Designing a nanobody against an ArsR family regulator

The target is a DNA-binding ArsR family transcriptional regulator from Helcobacillus, possibly one domain of it: MSEMDHLIRTAELFKVLGNAARVGVLLTLRDGEMPVGRIAEASNLAQPVVSQHLKALRSVGLVTCCRHGKEVRYSIADQHVLHVVEDALAHTAENLAGAQH

The binder starts as this 122-residue nanobody: QVQLVETGGGLVQAGGSLRLSCAASGNIRSILNFGWYRQAPGKQRELVAAIDSAGETYYADSVQGRFTISRDNAKNAVYLQMNSLTPEDTAVYFCNAEAFLLGPGSRPGNYWGQGTQVTVSS

Predicted complex (target, then binder):
Amino acid sequence: MSEMDHLIRTAELFKVLGNAARVGVLLTLRDGEMPVGRIAEASNLAQPVVSQHLKALRSVGLVTCCRHGKEVRYSIADQHVLHVVEDALAHTAENLAGAQH
Amino acid sequence: QVQLVETGGGLVQAGGSLRLSCAASGNIRSILNFGWYRQAPGKQRELVAAIDSAGETYYADSVQGRFTISRDNAKNAVYLQMNSLTPEDTAVYFCNAEAFLLGPGSRPGNYWGQGTQVTVSS
């Protein structure tokens, strides 16, 4: 894969992350896998909306799913990007405190 | 406190159009998500359309291509354009918003309007 192809894929990954609701969905999975109904409860979103976000996250390799009996469970597939998101959250929390004054 | 007020419901003949509006008021810092739900007599409430703060939309299969959701962040308002209406679209339509309030506390709340009746006659 060429260096330009890596840059394009990285940019697409960040475009997928450029949605607050979708980042929230991703973060519900940081402590372990769960089915879409539990993700919907944790993210305070309707289940069909969560399914749409999970499809987008899966399309760029950030989450994966497996069938466990009658249900499908989703989990983080890429710990590198999760750490980037967590660092960004820590950064914005520090700057919000400073920017208010 | 957030109040959501729906307008634009009414009676329309099959094949016709209606535009629903919902305005949010109160001590709102920001609205993350708007949704339109509907509930027909004897049926469970269902999500019809949703739009998030990035402008990304969701539509139920039954309304895809006929309904369009949009939002106006300056007015804290959400709209539902409903075209090619059929009697199966008859329901009470509810506005929903997930929003952060002003002041301390970081958790968003979920707020509902009282609903507006849409009736599609054959």
């Amino acid at each position: 894969m060429s260096e330009m192809d890596h840059l394009i894929r990285t940019a697409e990954l960040f475009k997928v992350l450029g949605n607050a609701a979708r980042v929230g969905v991703l973060l519900t999975l940081r402590d372990g896998e769960m089915p879409v109904g539990r993700i919907a409860e944790a993210s305070n979103l309707a289940q069909p909306v969560v399914s749409q976000h999970l499809k987008a996250l899966r399309s760029v390799g950030l989450v994966t799913c497996c069938r466990h009996g009658k249900e499908v469970r989703y989990s983080i597939a890429d710990q590198h990007v999760l750490h980037v998101v967590e660092d960004a959250l820590a950064h914005t929390a520090e700057n919000l405190a400073g920017a208010q004054h | 406190q957030v109040q959501l007020v729906e307008t634009g419901g009414g009676l329309v003949q099959a094949g016709g159009s209606l535009r629903l509006s919902c305005a949010a008021s109160g001590n709102i810092r920001s609205i993350l998500n708007f949704g339109w739900y509907r509930q027909a007599p004897g049926k469970q409430r269902e999500l019809v359309a949703a739009i998030d703060s990035a402008g990304e939309t969701y539509y139920a299969d039954s309304v895809q291509g006929r309904f369009t959701i949009s939002r106006d962040n300056a007015k804290n308002a959400v709209y539902l354009q409903m075209n090619s209406l059929t009697p199966e679209d008859t329901a009470v339509y509810f506005c929903n918003a997930e929003a952060f309030l002003l002041g301390p506390g970081s958790r968003p709340g979920n707020y509902w309007g009282q609903g507006t009746q849409v009736t599609v006659s054959s």

The site on the target comprises helical residues A20 to R22, E41 to S43, P48, V49, Q52 and H53, with loop residues G18, N19 and N44 to A46. All structures and outcomes here are inferred by computation, and none has been measured. Numbering runs sequentially along each chain, without an antibody scheme.

The binder initially leans on its CDR2 loop. D52 and E56 hydrogen bond to target N19, and A54 rests against it. E56 also forms a salt bridge with target R22, the T57 backbone bonds to target Q52, and Y58 lies against target P48, V49 and Q52. From CDR3, E98 bonds to target N44. Every change is in the binder, and each mutant is built on, and compared with, the best design so far.

What happens with S53T+A54V+E98T? The modelled interaction gets stronger, and this becomes the best design so far. Positions 53 and 54 keep their contacts, while T98 bonds to the backbone of target N44 and nestles against N44 and L45. In CDR1, L32 gains contact with target A20 and A21, and N33 with target L45, although E56 loses its bond to target N19. The shorter, uncharged threonine may allow a closer fit, but its share cannot be separated.

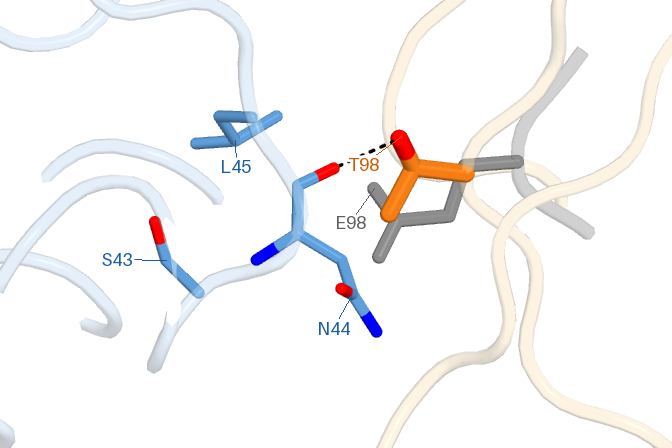
E98T beside target S43, N44 and L45, with the old side chain gray, the new one orange and the target blue. Here and below, any dashes link polar atoms that lie close in one sampled model; only those that persist from model to model count as bonds in the text.

How does T53S+V54S fare? It is predicted to improve binding, and both changes are carried forward. Position 53, a serine again, still only grazes target A20. S54 keeps valine's contact with target N19 and adds a hydrogen bond to the backbone of target G18. A small hydroxyl probably suits this exposed stretch of loop.

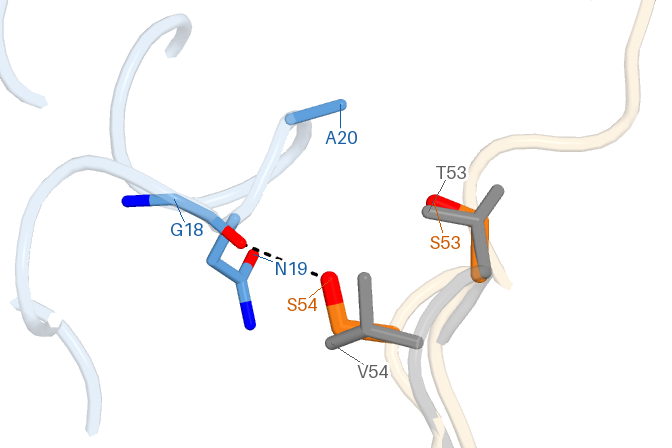
V54S and T53S near target G18, N19 and A20.

What about S53A+S54A+P108G? This mutant ranks worse and is set aside. A53 loses its light touch on target A20, and A54, lacking a hydroxyl, cannot bond to target G18. In CDR3, the backbone bond from position 108 to target N44 disappears, as do the contacts of T98 with target L45 and N110 with target N44. Flexible glycine may loosen a loop that proline held in shape.

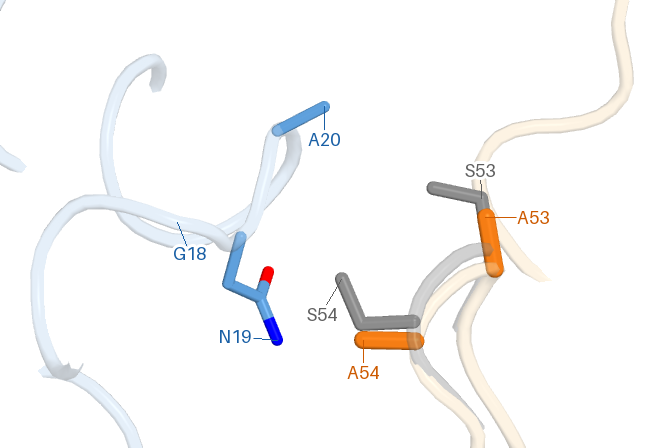
S54A and S53A near target G18, N19 and A20.

Where does R29L+L32I+S54G lead? It is expected to be a weaker binder. Position 29 has no lasting contact either way. I32 merely brushes target A20 and A21, perhaps because its branch sits closer to the backbone than leucine's. G54 loses the bond to target G18 and most of its contact with N19, and Y58 slips off target V49.

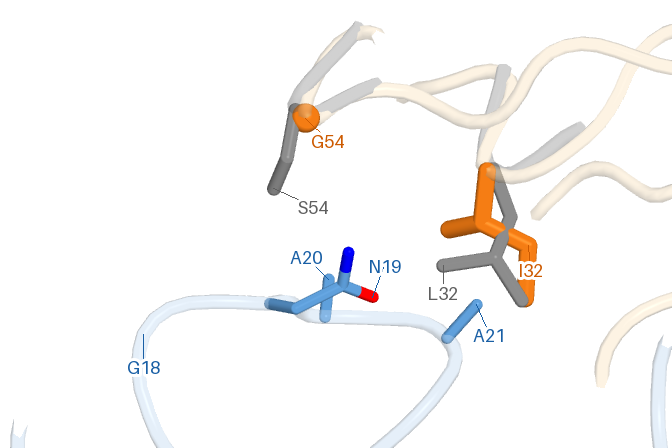
L32I and S54G with target G18 to A21.

Does L32Q+N33S+N110H help or hurt? It is predicted to be harmful. H110 gains a hydrogen bond to target N44, and S54 trades packing for a bond to target N19. However, both CDR1 residues leave the target, and T98 loses its hold on target N44. Polar glutamine is probably a poor partner for the target's two alanines, and serine may be too short to reach target L45.

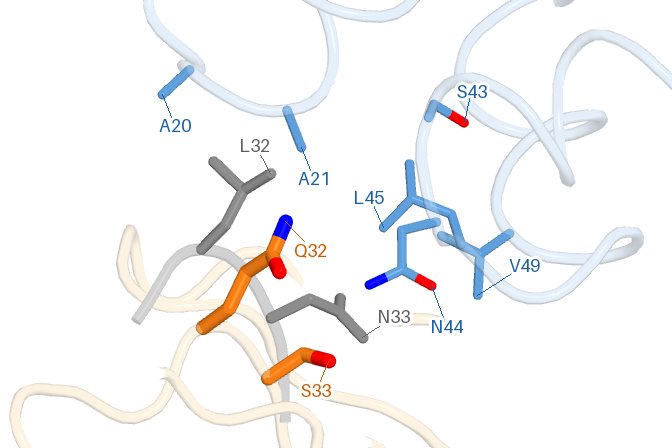
L32Q and N33S with target A20, A21, N44 and L45.

What follows from L32R+Y58T+N110F? The mutant ranks far worse, with no reliable docked arrangement, so its new contacts are unknown. Arginine brings charge to a position facing target A20 and A21, threonine lacks the ring that covered target P48 and V49, and phenylalanine adds bulk beside target N44. Any of these could contribute.

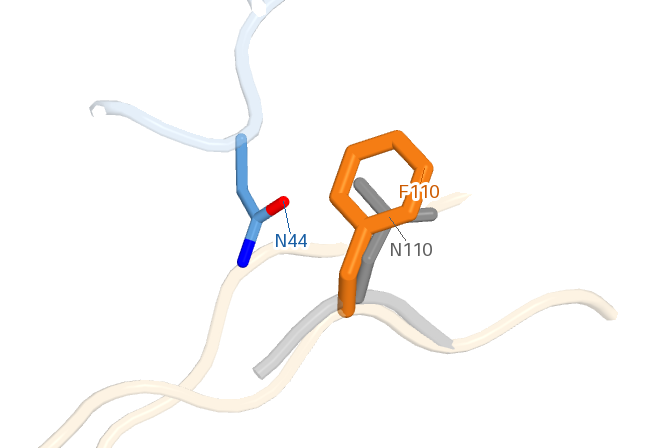
N110F near target N44, laid onto the earlier design's pose.

How does D52H+S54H+R107Q compare? It is predicted to impair binding severely, and the complex cannot be modelled with confidence. Two rings may crowd the place where D52 and S54 bonded to target N19 and G18. R107 in CDR3 had bonded to the backbone of target E41 and A42, where carbonyls near a helix end probably welcome its positive charge.

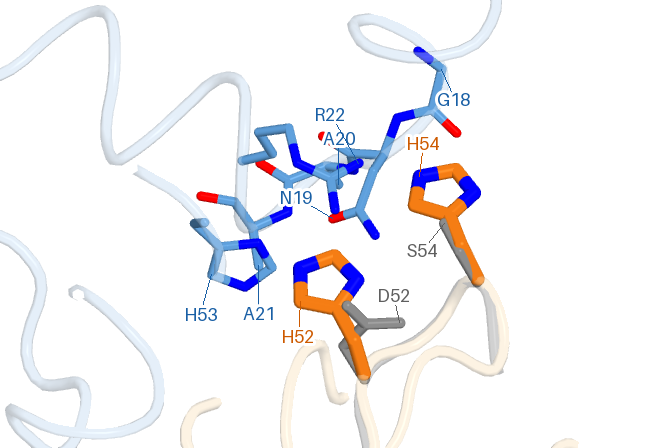
D52H and S54H near target G18 to R22, overlaid on the earlier pose.

What does N33Q+Y58K+P108T do? A much weaker binder is expected, with no dependable placement on the target. Lysine is a doubtful substitute for a flat ring against target P48 and V49. The other changes may disturb the contact with target L45 and the loop shape beside target N44.

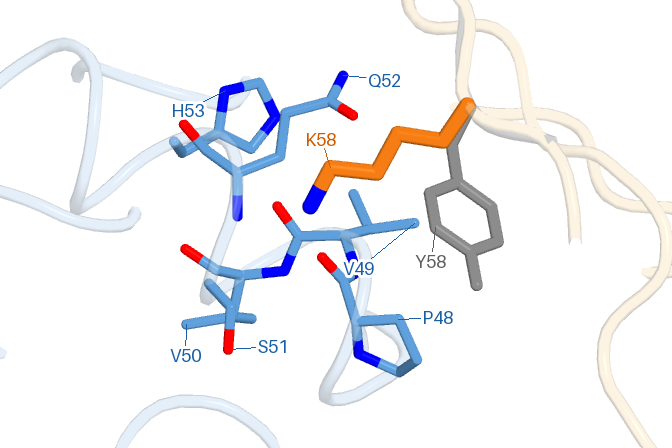
Y58K near target P48, V49 and Q52, overlaid on the earlier pose.

And S54G+L101P? The modelled interaction gets weaker. G54 gives up both target G18 and N19, while position 101 in CDR3 has no stable contact before or after. That points toward the lost serine, although proline could reshape CDR3 indirectly.

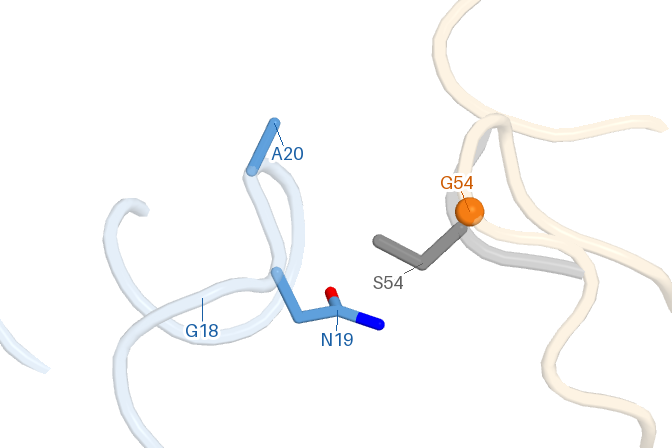
S54G beside target G18, N19 and A20.

What comes of D52Y+Y58R? It ranks much worse, and no convincing complex emerges. Tyrosine is far larger than the aspartate that bonded to target N19, and arginine puts a charge over the nonpolar P48 and V49 of the target. Two CDR2 contacts are probably compromised together.

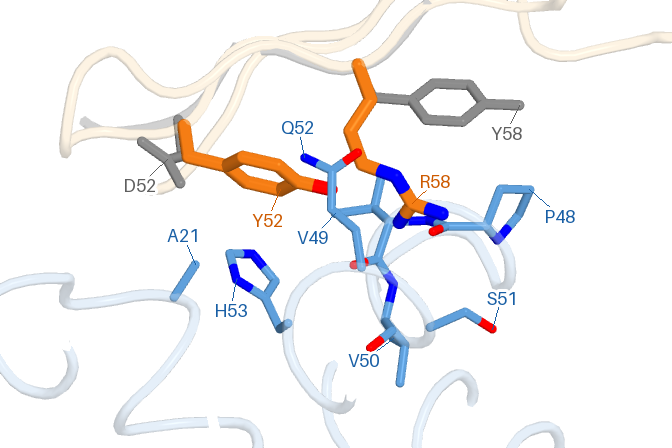
D52Y and Y58R with target A21, P48, V49 and Q52, overlaid on the earlier pose.

How about D52T+R107W+N110I? These changes are predicted to be very harmful, leaving the binding arrangement unresolved. Threonine may not reach target N19 as aspartate did, tryptophan lacks arginine's charge for the target's E41 and A42 backbone, and isoleucine offers polar target N44 only hydrocarbon.

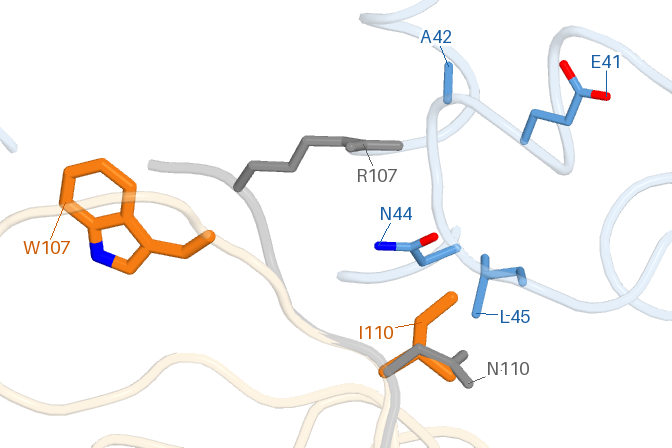
R107W and N110I near target E41, A42 and N44, overlaid on the earlier pose.

What is the effect of S54E+E56G? The modelled interaction gets much weaker. E54 still touches target N19 but loses the bond to G18, since glutamate cannot donate to a backbone carbonyl. G56 forfeits the salt bridge to target R22 and a hydrogen bond to target Q52, and Y58 leaves target V49. The acid at 54 does not take over the pairing with R22.

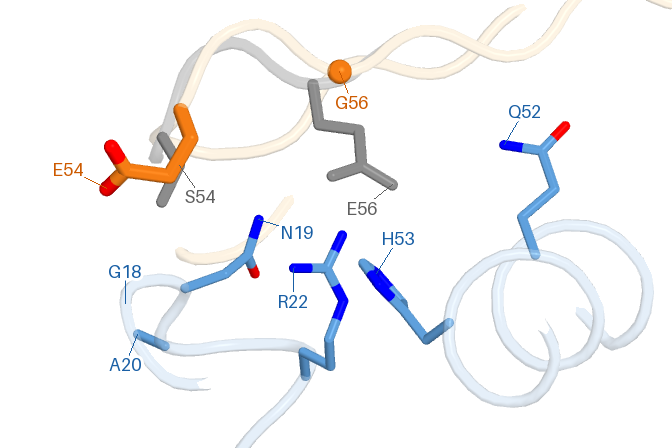
S54E and E56G with target G18, N19, R22 and Q52.

Where does Y58K+R107T+P108G stand? It ranks far worse, without a trustworthy docked structure. It removes the ring over target P48 and V49, the long side chain reaching target E41 and A42, and the proline beside target N44. Both CDR2 and CDR3 may lose their footing.

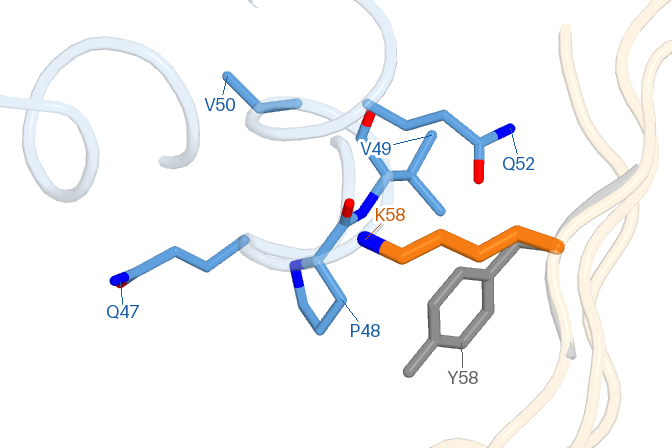
Y58K with target Q47 to V50 and Q52, overlaid on the earlier pose.

What happens with E56H+P108L? Binding is predicted to suffer greatly, and the nanobody's position is uncertain. Histidine cannot supply the negative charge that paired with target R22, and leucine releases the backbone constraint near target N44. Their separate effects are unknown.

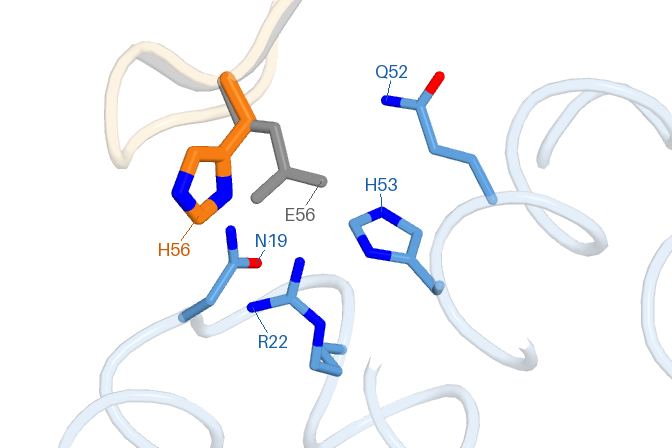
E56H near target N19, R22 and Q52, overlaid on the earlier pose.

How does D52A+Y58R+R107Y turn out? It is expected to be a far weaker binder, with no credible complex to inspect. Alanine has no side-chain group to bond to target N19. The other changes move a charge toward target P48 and V49 and take one away from the target's E41 and A42 backbone, plausibly a mismatch at both places.

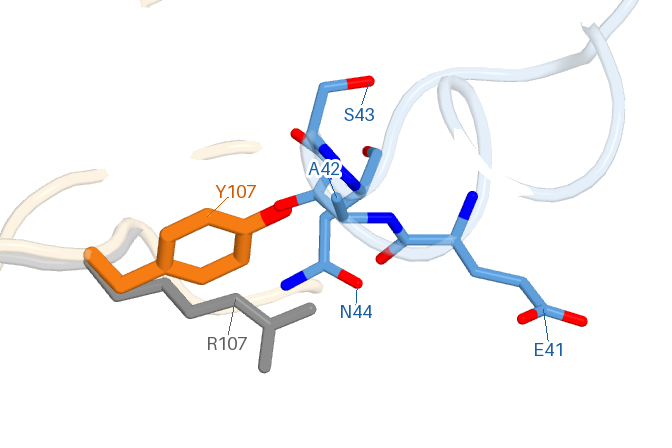
R107Y beside target E41 to N44, overlaid on the earlier pose.

What about D52Y+S54G+Y58H? This mutant ranks much worse and cannot be placed reliably. It replaces both side chains that bonded to target G18 and N19, and shrinks the ring over target P48 and V49, so much of CDR2's grip is probably gone.

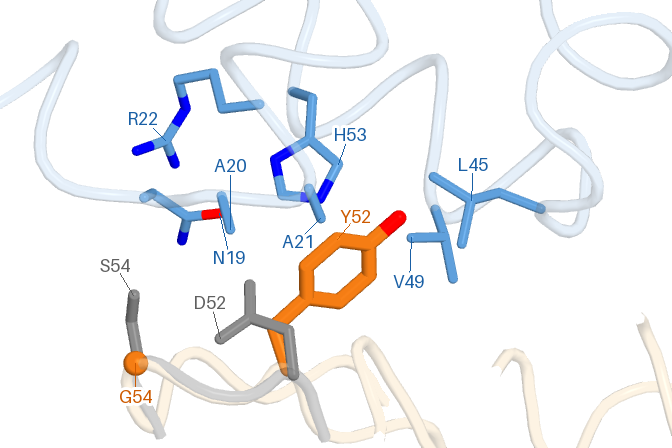
D52Y and S54G near target N19 to R22, overlaid on the earlier pose.

Does N33K+S53F+T98Q help or hurt? It is predicted to impair binding heavily, and no clear docking results. All three side chains grow, at positions that lay beside target L45, A20 and N44 respectively. Crowding is a reasonable guess.

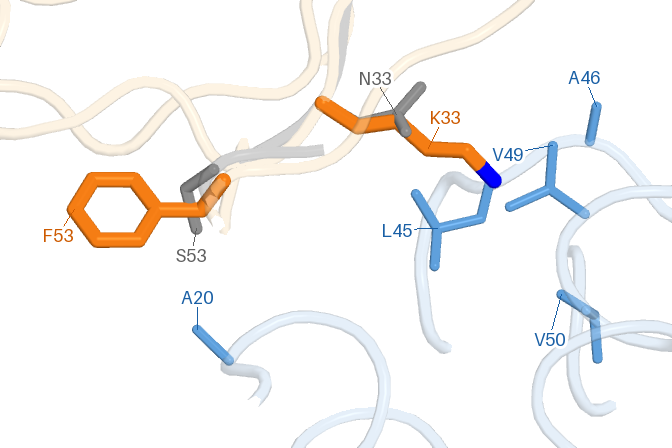
S53F and N33K with target A20, L45 and V49, overlaid on the earlier pose.

What does S54Q+Y58H+G109V bring? The modelled interaction gets far weaker. Q54 touches target N19 but misses the bond to G18. H58 keeps target P48 and bonds to Q52, yet no longer lies against V49 or Q52. V109, like glycine, only skims target N44. Lost contacts may explain part of the drop, and valine could also strain CDR3.

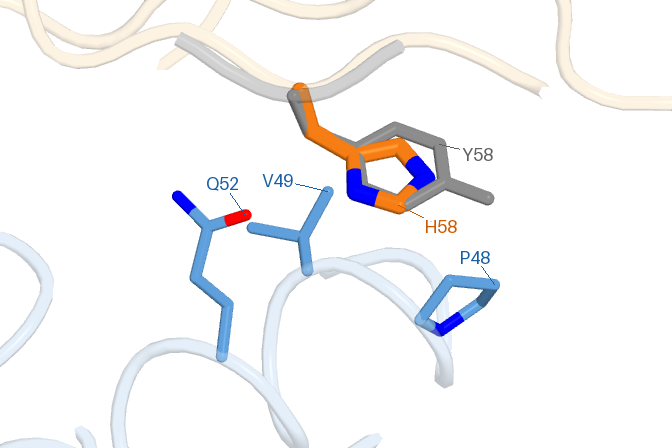
Y58H against target P48, V49 and Q52.

And D52H+S54R? It ranks far worse, again without a believable complex. Two small residues that bonded to target N19 and G18 become bulky, and the new arginine may also be repelled by target R22 nearby.

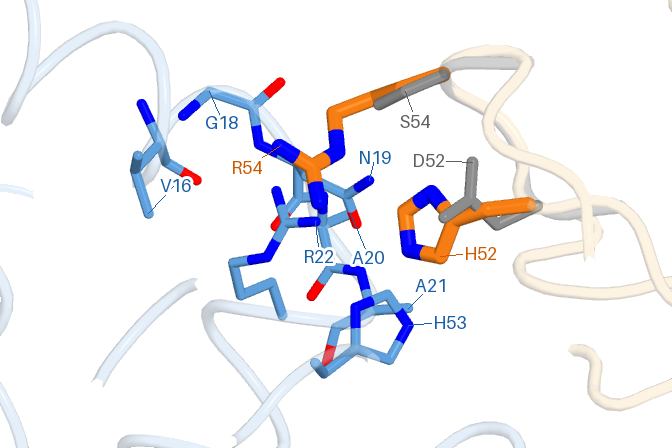
S54R and D52H near target G18 to R22, overlaid on the earlier pose.

The best design overall is the second mutant, which differs from the start by A54S+E98T. It ranks far better than the starting nanobody, with moderate confidence in its predicted interface.

Its sequence is: QVQLVETGGGLVQAGGSLRLSCAASGNIRSILNFGWYRQAPGKQRELVAAIDSSGETYYADSVQGRFTISRDNAKNAVYLQMNSLTPEDTAVYFCNATAFLLGPGSRPGNYWGQGTQVTVSS

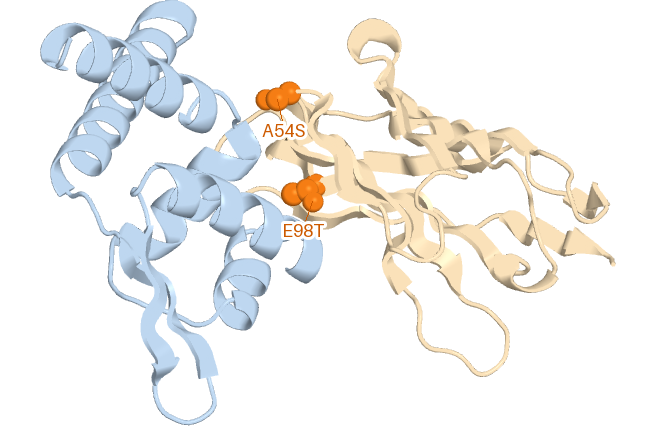
The final complex, with the target pale blue, the binder pale orange and side chains that differ from the start as orange spheres.

So what does this target want? Because changes always came in groups, preferences at single positions are inferences. In CDR2, the predictions favor small hydrogen-bonding residues, D52 and S54, facing target N19 and G18, an acid at 56 for target R22, and tyrosine at 58 across target P48, V49 and Q52. Framework L47 also supports target P48. In CDR1, they favor leucine at 32 against target A20 and A21, and asparagine at 33 beside target L45. In CDR3, they favor compact T98 against target N44 and L45, R107 reaching the target's E41 and A42 backbone, and P108 and N110 at target N44.

The predictions argue against bulk at binder positions 52 to 54, glycine at 54, polar or charged residues at 32, and giving up the acid at 56, the tyrosine at 58, the arginine at 107 or the proline at 108.